# Designing a minibinder for a SigE family sigma factor

The target is a SigE family RNA polymerase sigma factor from Actinomycetes.

Target sequence: MPQSTRGKEPASPAGFAEFCAASSPSLLRAAWLLAGDIQTAQDLVQDALVKAFVAWPRIREAEALAYTRRIMVNENIDRWRRARQEASTTPDHTSTQASSAMAVVDDRDQIIRMLARLPEQQRKVIVLRYYTDLSEAATAGALGISIGAVKSASSRGLAKLRSIHEIEGASDGRD

Starting binder sequence: NREEFESLARSVAEIFRRHGYDASGVERMSEEELAAIYEAPLAVGDYSSALLVGVFRKYLKREGRLPR

Folding the sequences together gives this model.
Amino acid sequence: MPQSTRGKEPASPAGFAEFCAASSPSLLRAAWLLAGDIQTAQDLVQDALVKAFVAWPRIREAEALAYTRRIMVNENIDRWRRARQEASTTPDHTSTQASSAMAVVDDRDQIIRMLARLPEQQRKVIVLRYYTDLSEAATAGALGISIGAVKSASSRGLAKLRSIHEIEGASDGRD
Amino acid sequence: NREEFESLARSVAEIFRRHGYDASGVERMSEEELAAIYEAPLAVGDYSSALLVGVFRKYLKREGRLPR
């Protein structure tokens, strides 16, 4: 009963809505952490899912999440490049907190809370490397930094996440 | 293709019913109708439902099936 003998079937057409439901928490979380607001995150994921839907007969079920995530990340990288160009010609005076919709949901997502406490570069590196599975080289290209900077930010980001988790556990036990 | 679209439309119709909207003929809805209904699940933090409605809307627009 080797799985390899049946592996030519494309993703089931009846399975796309189930795929959306199963993948949306992971995709939306990554998009929120990269984009900073729910509307942009929704747009990024929606655009990626539309492309996945169009390609659905050709996508193997096991690869559907990775395929969709790659599209979402590439679109966000393009958004970042555009934002950097605007910042160099027009100073960004807008510093916006999370919308009220995000505030309603945020207190349940421990991962978002912990990652939000990281410096921006460390957060983005962690999300790209471990939530969206980019290589160190692809992450460096996406952020416009060296591979050495990616490695450093990853190492420091993971250490800080561990420290945050341990401190919250110790604090929880003191009272 | 057609089976996938019908399944997606059924899922969107169920979301509409959960949020108190008429679910008949979701595949023939205008962009204005879909945009208005998209905001309902988003406003209550049902981000997965908002996502699926948004995918449906964008797909219809891509196919030239959203009059505007």

All structures and effects on binding here are computed, judged from modelled interfaces rather than measured.

## Helix 3 and its neighbours

What does Y47K/L52G do to the starting binder? Both positions lie in helix 3, where Tyr47 touches target Ile38 and makes a backbone hydrogen bond to Gln42, and Leu52 rests on target Cys20.

Prediction: Binding is severely impaired. The binder docks differently, with Lys47 making no steady contact. Glycine removes a hydrophobic side chain and favors helices poorly, which may contribute.

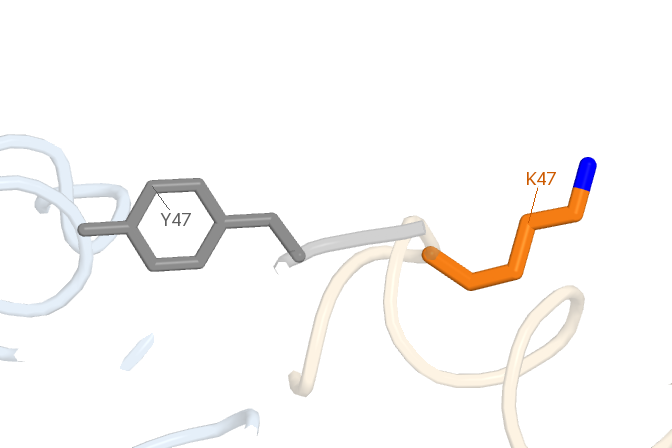
Y47K with the designs superimposed and no target residue near enough to draw; close-ups show old side chains gray, new ones orange and target residues blue. These views use one predicted model apiece and draw its polar contacts as dashes; the description keeps to bonds found in a majority of the models.

How does P41I/Y47H/L51N/G54A fare? Binder Pro41, in helix 2, has no steady contact, Tyr47 meets target Ile38, and Gly54 grazes Gln46. Binder Leu51 nestles among target Ser24, Leu28, Gln42, Val45, Gln46 and Leu49.

Prediction: The complex is greatly destabilized, and no reliable arrangement emerges. Putting polar asparagine into a largely hydrophobic pocket is one plausible cause among four mutations.

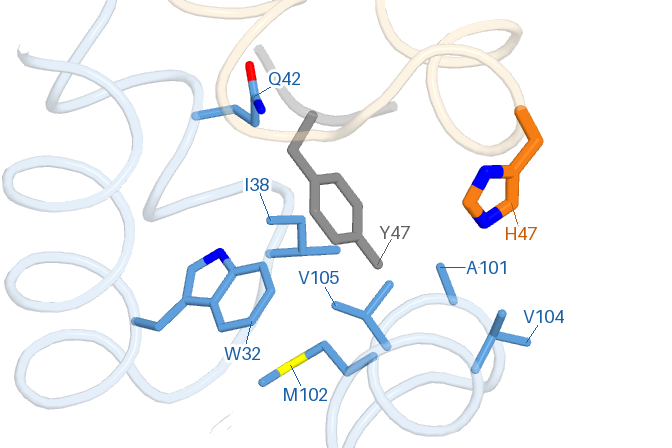
Y47H overlaid near target Trp32, Ile38 and Gln42.

What about L51N/K58V? Besides the pocket leucine, this replaces binder Lys58, which forms salt bridges with target Asp43 and Asp47.

Prediction: The pair is highly damaging. Asn51 hydrogen-bonds to target Ser24 and Gln42 but loses Leu28 and Val45, while Val58 touches only Val50. The new hydrogen bonds apparently cannot repay the lost packing and charge pairing.

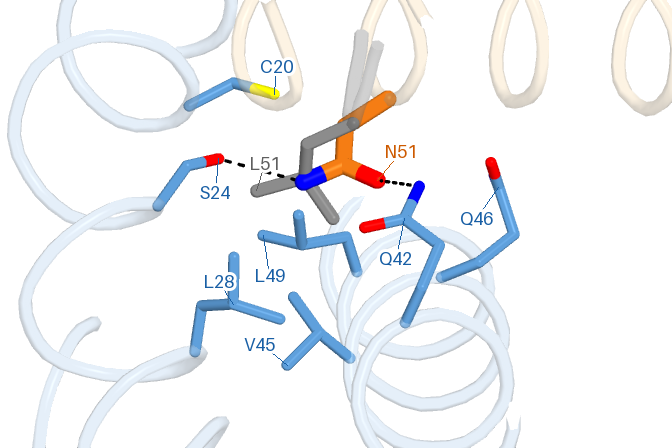
L51N among target Ser24, Leu28, Gln42, Val45 and Leu49.

Next, what follows from L8M/Y47R/L52T/V55N? Binder Leu8, in helix 1, touches target Phe16 and Phe53, and Val55 contacts Phe16, Gln46 and Leu49. Binder Tyr47 and Leu52 meet Ile38 and Cys20, respectively.

Prediction: Binding suffers badly. The binder shifts, and of the new residues only Thr52 even brushes the target, at Ile111. Making the hydrophobic face of helix 3 more polar probably undermines the fit. The starting binder remains the current lead.

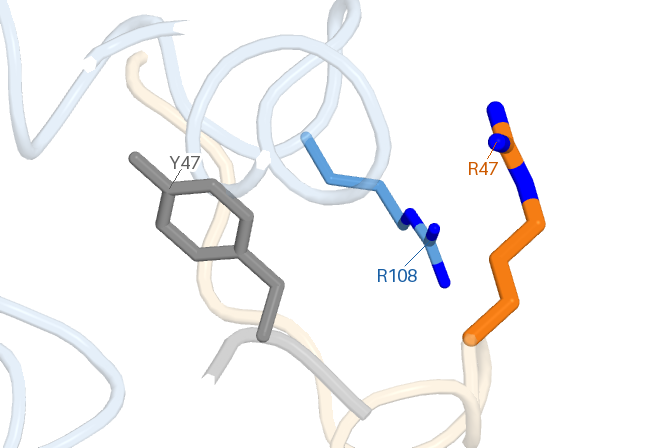
Y47R near target Arg108, with the designs superimposed.

## Helix 2 and the end of helix 3

What happens with P41A/R62M? Binder Pro41 has no steady partner, while Arg62, late in helix 3, leans on target Val54.

Prediction: The complex is stabilized, and this variant becomes the current lead. Met62 reaches both target Val50 and Val54, a suitable setting for a nonpolar chain. Ala41 makes no steady contact but may steady helix 2; either mutation could be responsible.

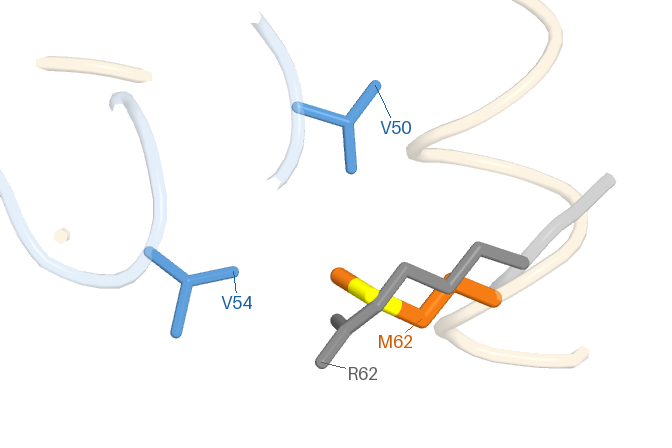
R62M beside target Val50 and Val54.

How does the current lead respond to E3D/Y38W/L42M/A50E? In binder helix 2, Tyr38 hydrogen-bonds to target Gln46 and, like Leu42, touches Gln42. Binder Ala50 skims both glutamines, and Glu3 has no steady contact.

Prediction: The set is very damaging. The binder adopts another orientation, with none of the four holding a contact. Larger residues at 38 and 50 may crowd the target's glutamines.

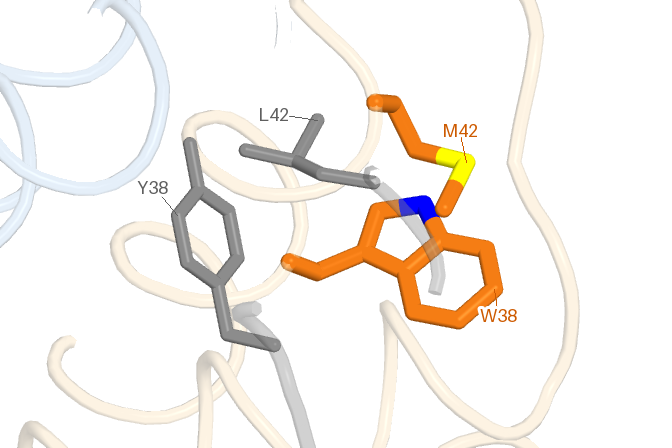
Y38W and L42M with the designs superimposed and no target residue near enough to draw.

## Helix 1 and the helix 3 core

What comes of E4F/Y47E/L51M/M62R? Binder Glu4, in helix 1, lies against target Phe53 and Trp56. Binder Tyr47 touches Ile38, Leu51 fills the pocket by Leu28, and Met62 covers Val50 and Val54.

Prediction: Binding improves, and all four mutations pass into the current lead. Phe4 spreads over target Ser12, Pro13, Phe53, Trp56 and Pro57, rings that should suit an aromatic partner. Met51 adds Cys20, and binder Ser7 gains a hydrogen bond to the Pro13 backbone. Glu47 has no steady contact and Arg62 keeps only Val54, so neither Tyr47 nor Met62 seems essential, though no single mutation can claim the gain.

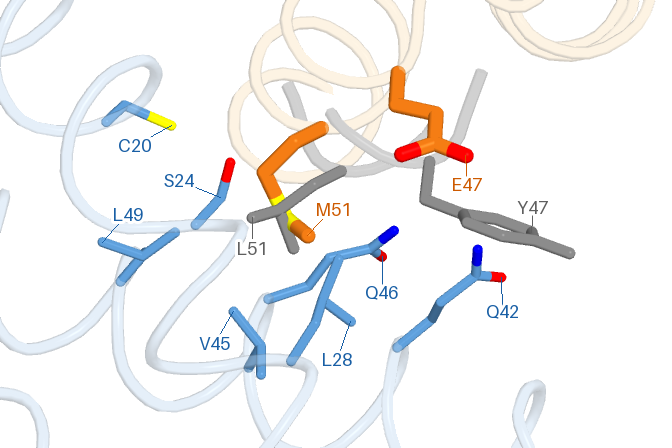
L51M and Y47E with target Cys20, Ser24, Leu28, Gln42 and Leu49.

Where does E3Q/S7A/V55A/R62G lead? Binder Glu3 and Ser7 both touch target Pro13, Val55 contacts Phe16, Gln46, Leu49 and Val50, and Arg62 meets Val54.

Prediction: The mutations are tolerated, without displacing the current lead. Gln3 and Ala7 still touch Pro13, minus the hydrogen bond, while Ala55 makes only glancing contacts and Gly62 none. New contacts elsewhere, such as binder Glu47 with target Leu28, may compensate.

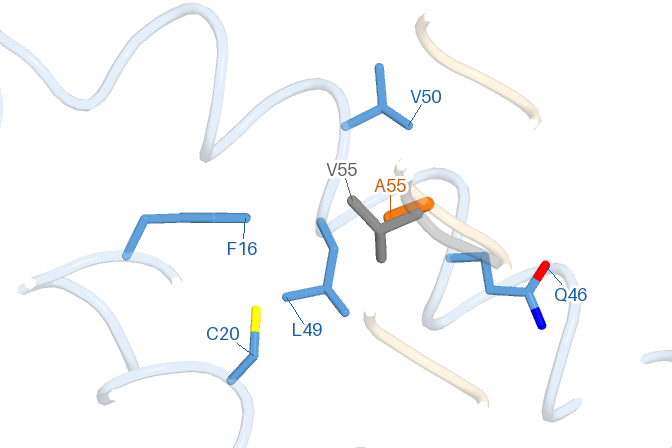
V55A facing target Phe16, Gln46, Leu49 and Val50.

And S7I/Y59P? Binder Ser7 hydrogen-bonds to the backbone of target Pro13, and Tyr59, in helix 3, lies across Val50, Phe53 and Val54.

Prediction: This pair sharply destabilizes the complex, leaving no dependable binding mode. Proline removes a broad ring and cannot donate a helical backbone hydrogen bond, making it the likelier culprit, though isoleucine may also crowd Pro13.

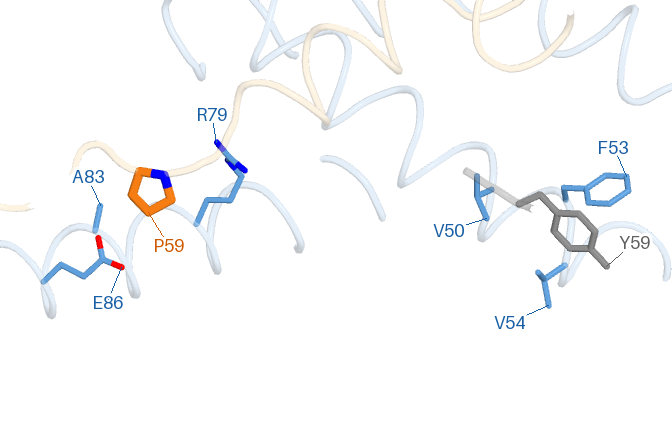
Y59P overlaid near target Val50, Phe53 and Val54.

What is the effect of F4K/S7G? Binder Phe4 covers the target patch around Pro13, Phe53 and Trp56, with Ser7 alongside on Pro13.

Prediction: Binding is impaired. Lys4 hydrogen-bonds to the backbones of target Phe53 and Val54 but abandons Ser12, Pro13 and Trp56, and Gly7 loses contact. Since Ala7 is tolerated in an earlier variant, lost packing seems a better explanation than the missing serine hydrogen bond.

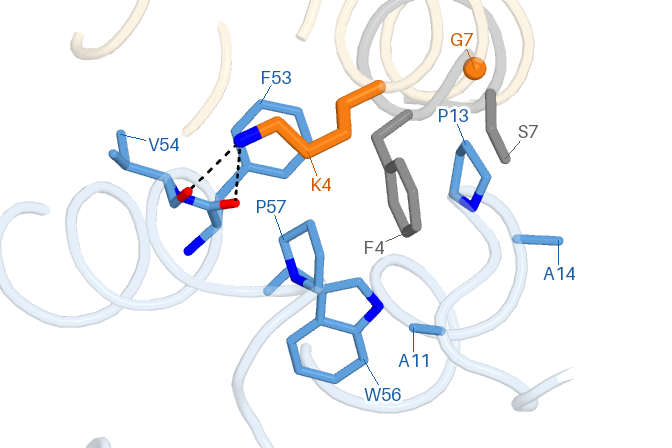
F4K and S7G near target Pro13, Phe53, Val54 and Trp56.

How about F4Y/L8F/L52V/Y59F? Binder Phe4 sits on that same patch, and Leu8 touches target Phe16 and Phe53. Binder Leu52 contacts Phe16, Ala17 and Cys20, and Tyr59 spans Val50, Phe53 and Val54.

Prediction: Binding is essentially unchanged, and the current lead stays. Tyr4 adds a hydrogen bond to the target Ala11 backbone, Phe8 adds Ala17, Val52 settles on Cys20 and Ala21, and Phe59 keeps its partners. These conservative swaps probably preserve the hydrophobic face.

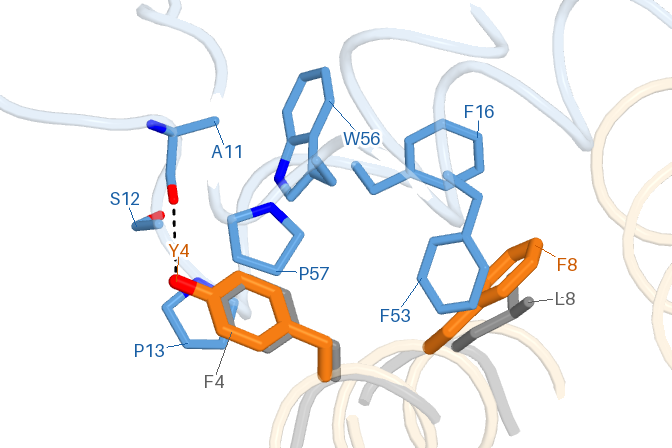
F4Y and L8F with target Ala11, Pro13, Phe16, Phe53 and Trp56.

What should we expect from F4N/S7T/Y38I/L52W? Binder Phe4 and Ser7 flank target Pro13, Tyr38 lightly touches Gln42 and Gln46, and Leu52 lies against Phe16, Ala17 and Cys20.

Prediction: The combination is severely damaging, and no convincing complex forms in the model. Asparagine offers little hydrophobic surface and tryptophan may overfill position 52, but their effects cannot be separated.

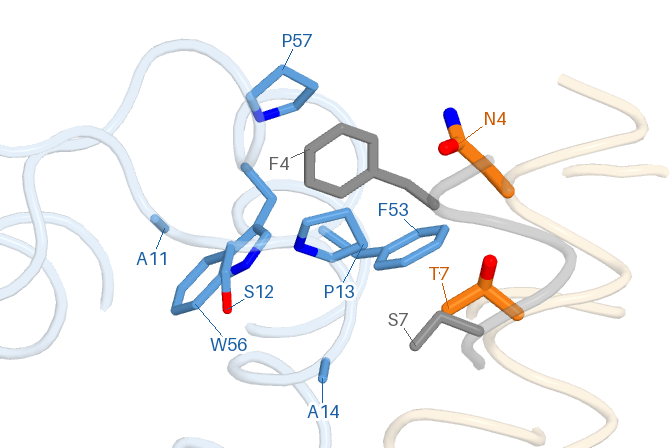
F4N and S7T overlaid near target Pro13, Phe53 and Trp56.

What does E3L/F4M/L52Y/V55W bring? Binder Glu3 and Phe4 share target Pro13, while Leu52 and Val55 both touch Phe16, with Val55 also reaching Gln46, Leu49 and Val50.

Prediction: Binding is strongly impaired. Trp55 adds target Cys20 and Phe53, but Tyr52 loses Phe16, Met4 loses Ser12, and Leu3 leaves Pro13. Binder Ser7 also gives up its hydrogen bond. Two large rings may wedge the helices away from their snug fit.

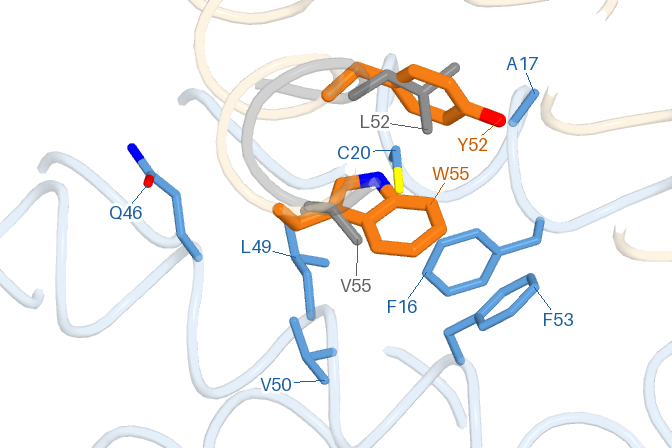
V55W and L52Y with target Phe16, Ala17, Cys20, Leu49 and Phe53.

## Along the flanks of helix 3

How does D22S/G54A compare with the current lead? Binder Asp22 lies in a loop without steady target contact, and Gly54 just reaches target Gln46.

Prediction: Both are tolerated, but neither is carried forward. Ser22 stays clear of the target. Ala54 now packs against Gln46 as binder Val55 loses that contact, so the methyl group may simply redistribute packing.

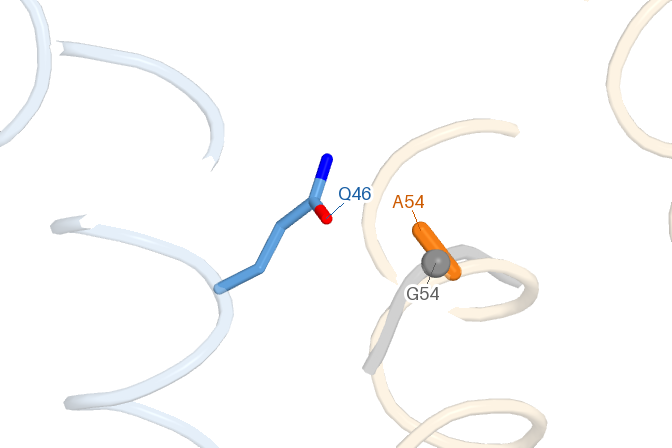
G54A beside target Gln46.

What results from L8T/S48Y? Binder Leu8 contacts target Phe16 and Phe53, and Ser48, early in helix 3, sits against Ala21.

Prediction: The complex is heavily destabilized, with no trustworthy placement of the binder. Threonine may cover the phenylalanines poorly, and tyrosine may be too large beside Ala21.

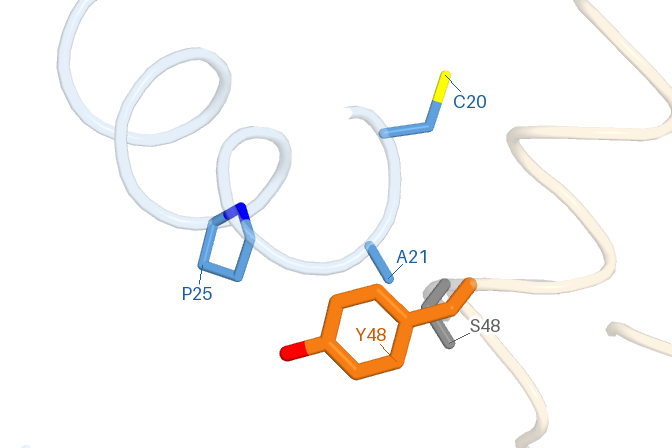
S48Y near target Cys20, Ala21 and Pro25.

What about S48M/R62V? These replace binder Ser48, against target Ala21, and Arg62, against target Val54.

Prediction: The pair impairs binding. Met48 still touches only Ala21, and Val62 merely skims Val50. Because an earlier variant tolerates glycine at 62, bulk at 48 is a reasonable suspect, though the contacts do not settle it.

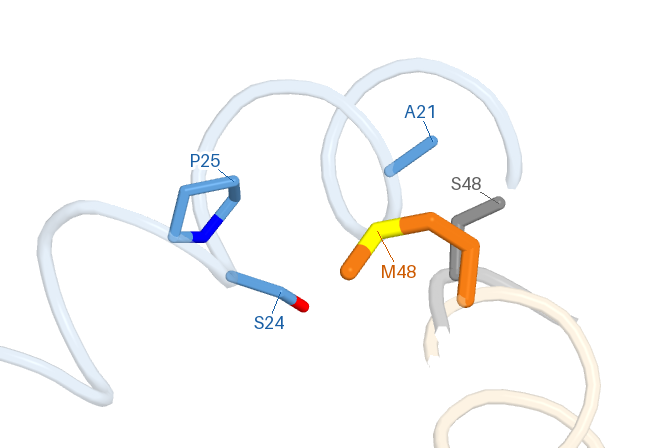
S48M near target Ala21, Ser24 and Pro25.

How does E3H/F5H/Y38R/L52M fare? Binder Glu3 touches target Pro13, Phe5 grazes Phe53, Tyr38 grazes Gln42 and Gln46, and Leu52 meets Phe16, Ala17 and Cys20.

Prediction: These mutations are highly damaging. His3 leaves Pro13, yet His5 and Met52 keep their partners and Arg38 gains a hydrogen bond to Gln42. Such modest contact changes do not explain so large a decline.

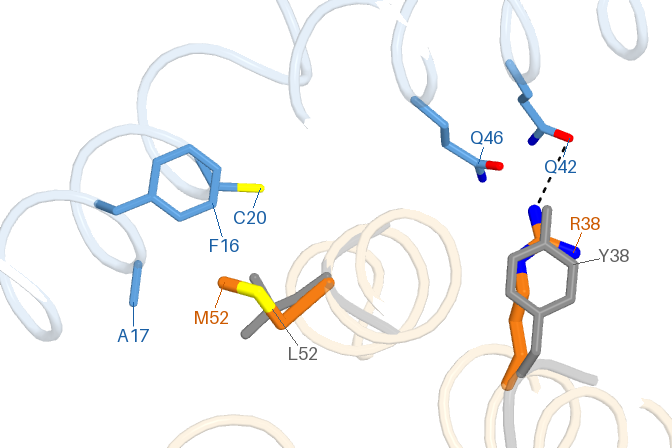
L52M and Y38R with target Phe16, Ala17, Cys20, Gln42 and Gln46.

## What the target wants

The best design overall carries E4F/P41A/Y47E/L51M, with Arg62 restored, and is predicted to improve binding over the start.

Final binder sequence: NREFFESLARSVAEIFRRHGYDASGVERMSEEELAAIYEAALAVGDESSAMLVGVFRKYLKREGRLPR

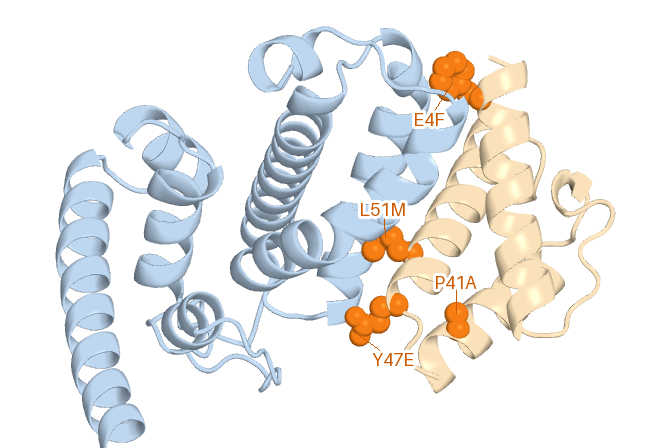
The final complex, target pale blue and binder pale orange, with side chains that differ from the start as orange spheres.

The predictions favor a hydrophobic face across binder helices 1 and 3, although no mutation is tested alone. Position 4 suits phenylalanine or tyrosine against target Pro13, Phe53 and Trp56, and position 8 suits leucine or phenylalanine against Phe16 and Phe53. In helix 3, they favor methionine or leucine at 51 for the pocket by target Leu28, Val45 and Leu49, compact nonpolar residues at 52 and 55, and an aromatic ring at 59 over Val50, Phe53 and Val54. Binder Lys58 supplies a positive charge for target Asp43 and Asp47.

Binder positions 7 and 48 appear best kept small, while Tyr47 and Arg62 seem replaceable. The predictions argue against polar residues at 8, 51 and 55, giving up the ring at 4, large rings at 48, 52 and 55, and proline within helix 3.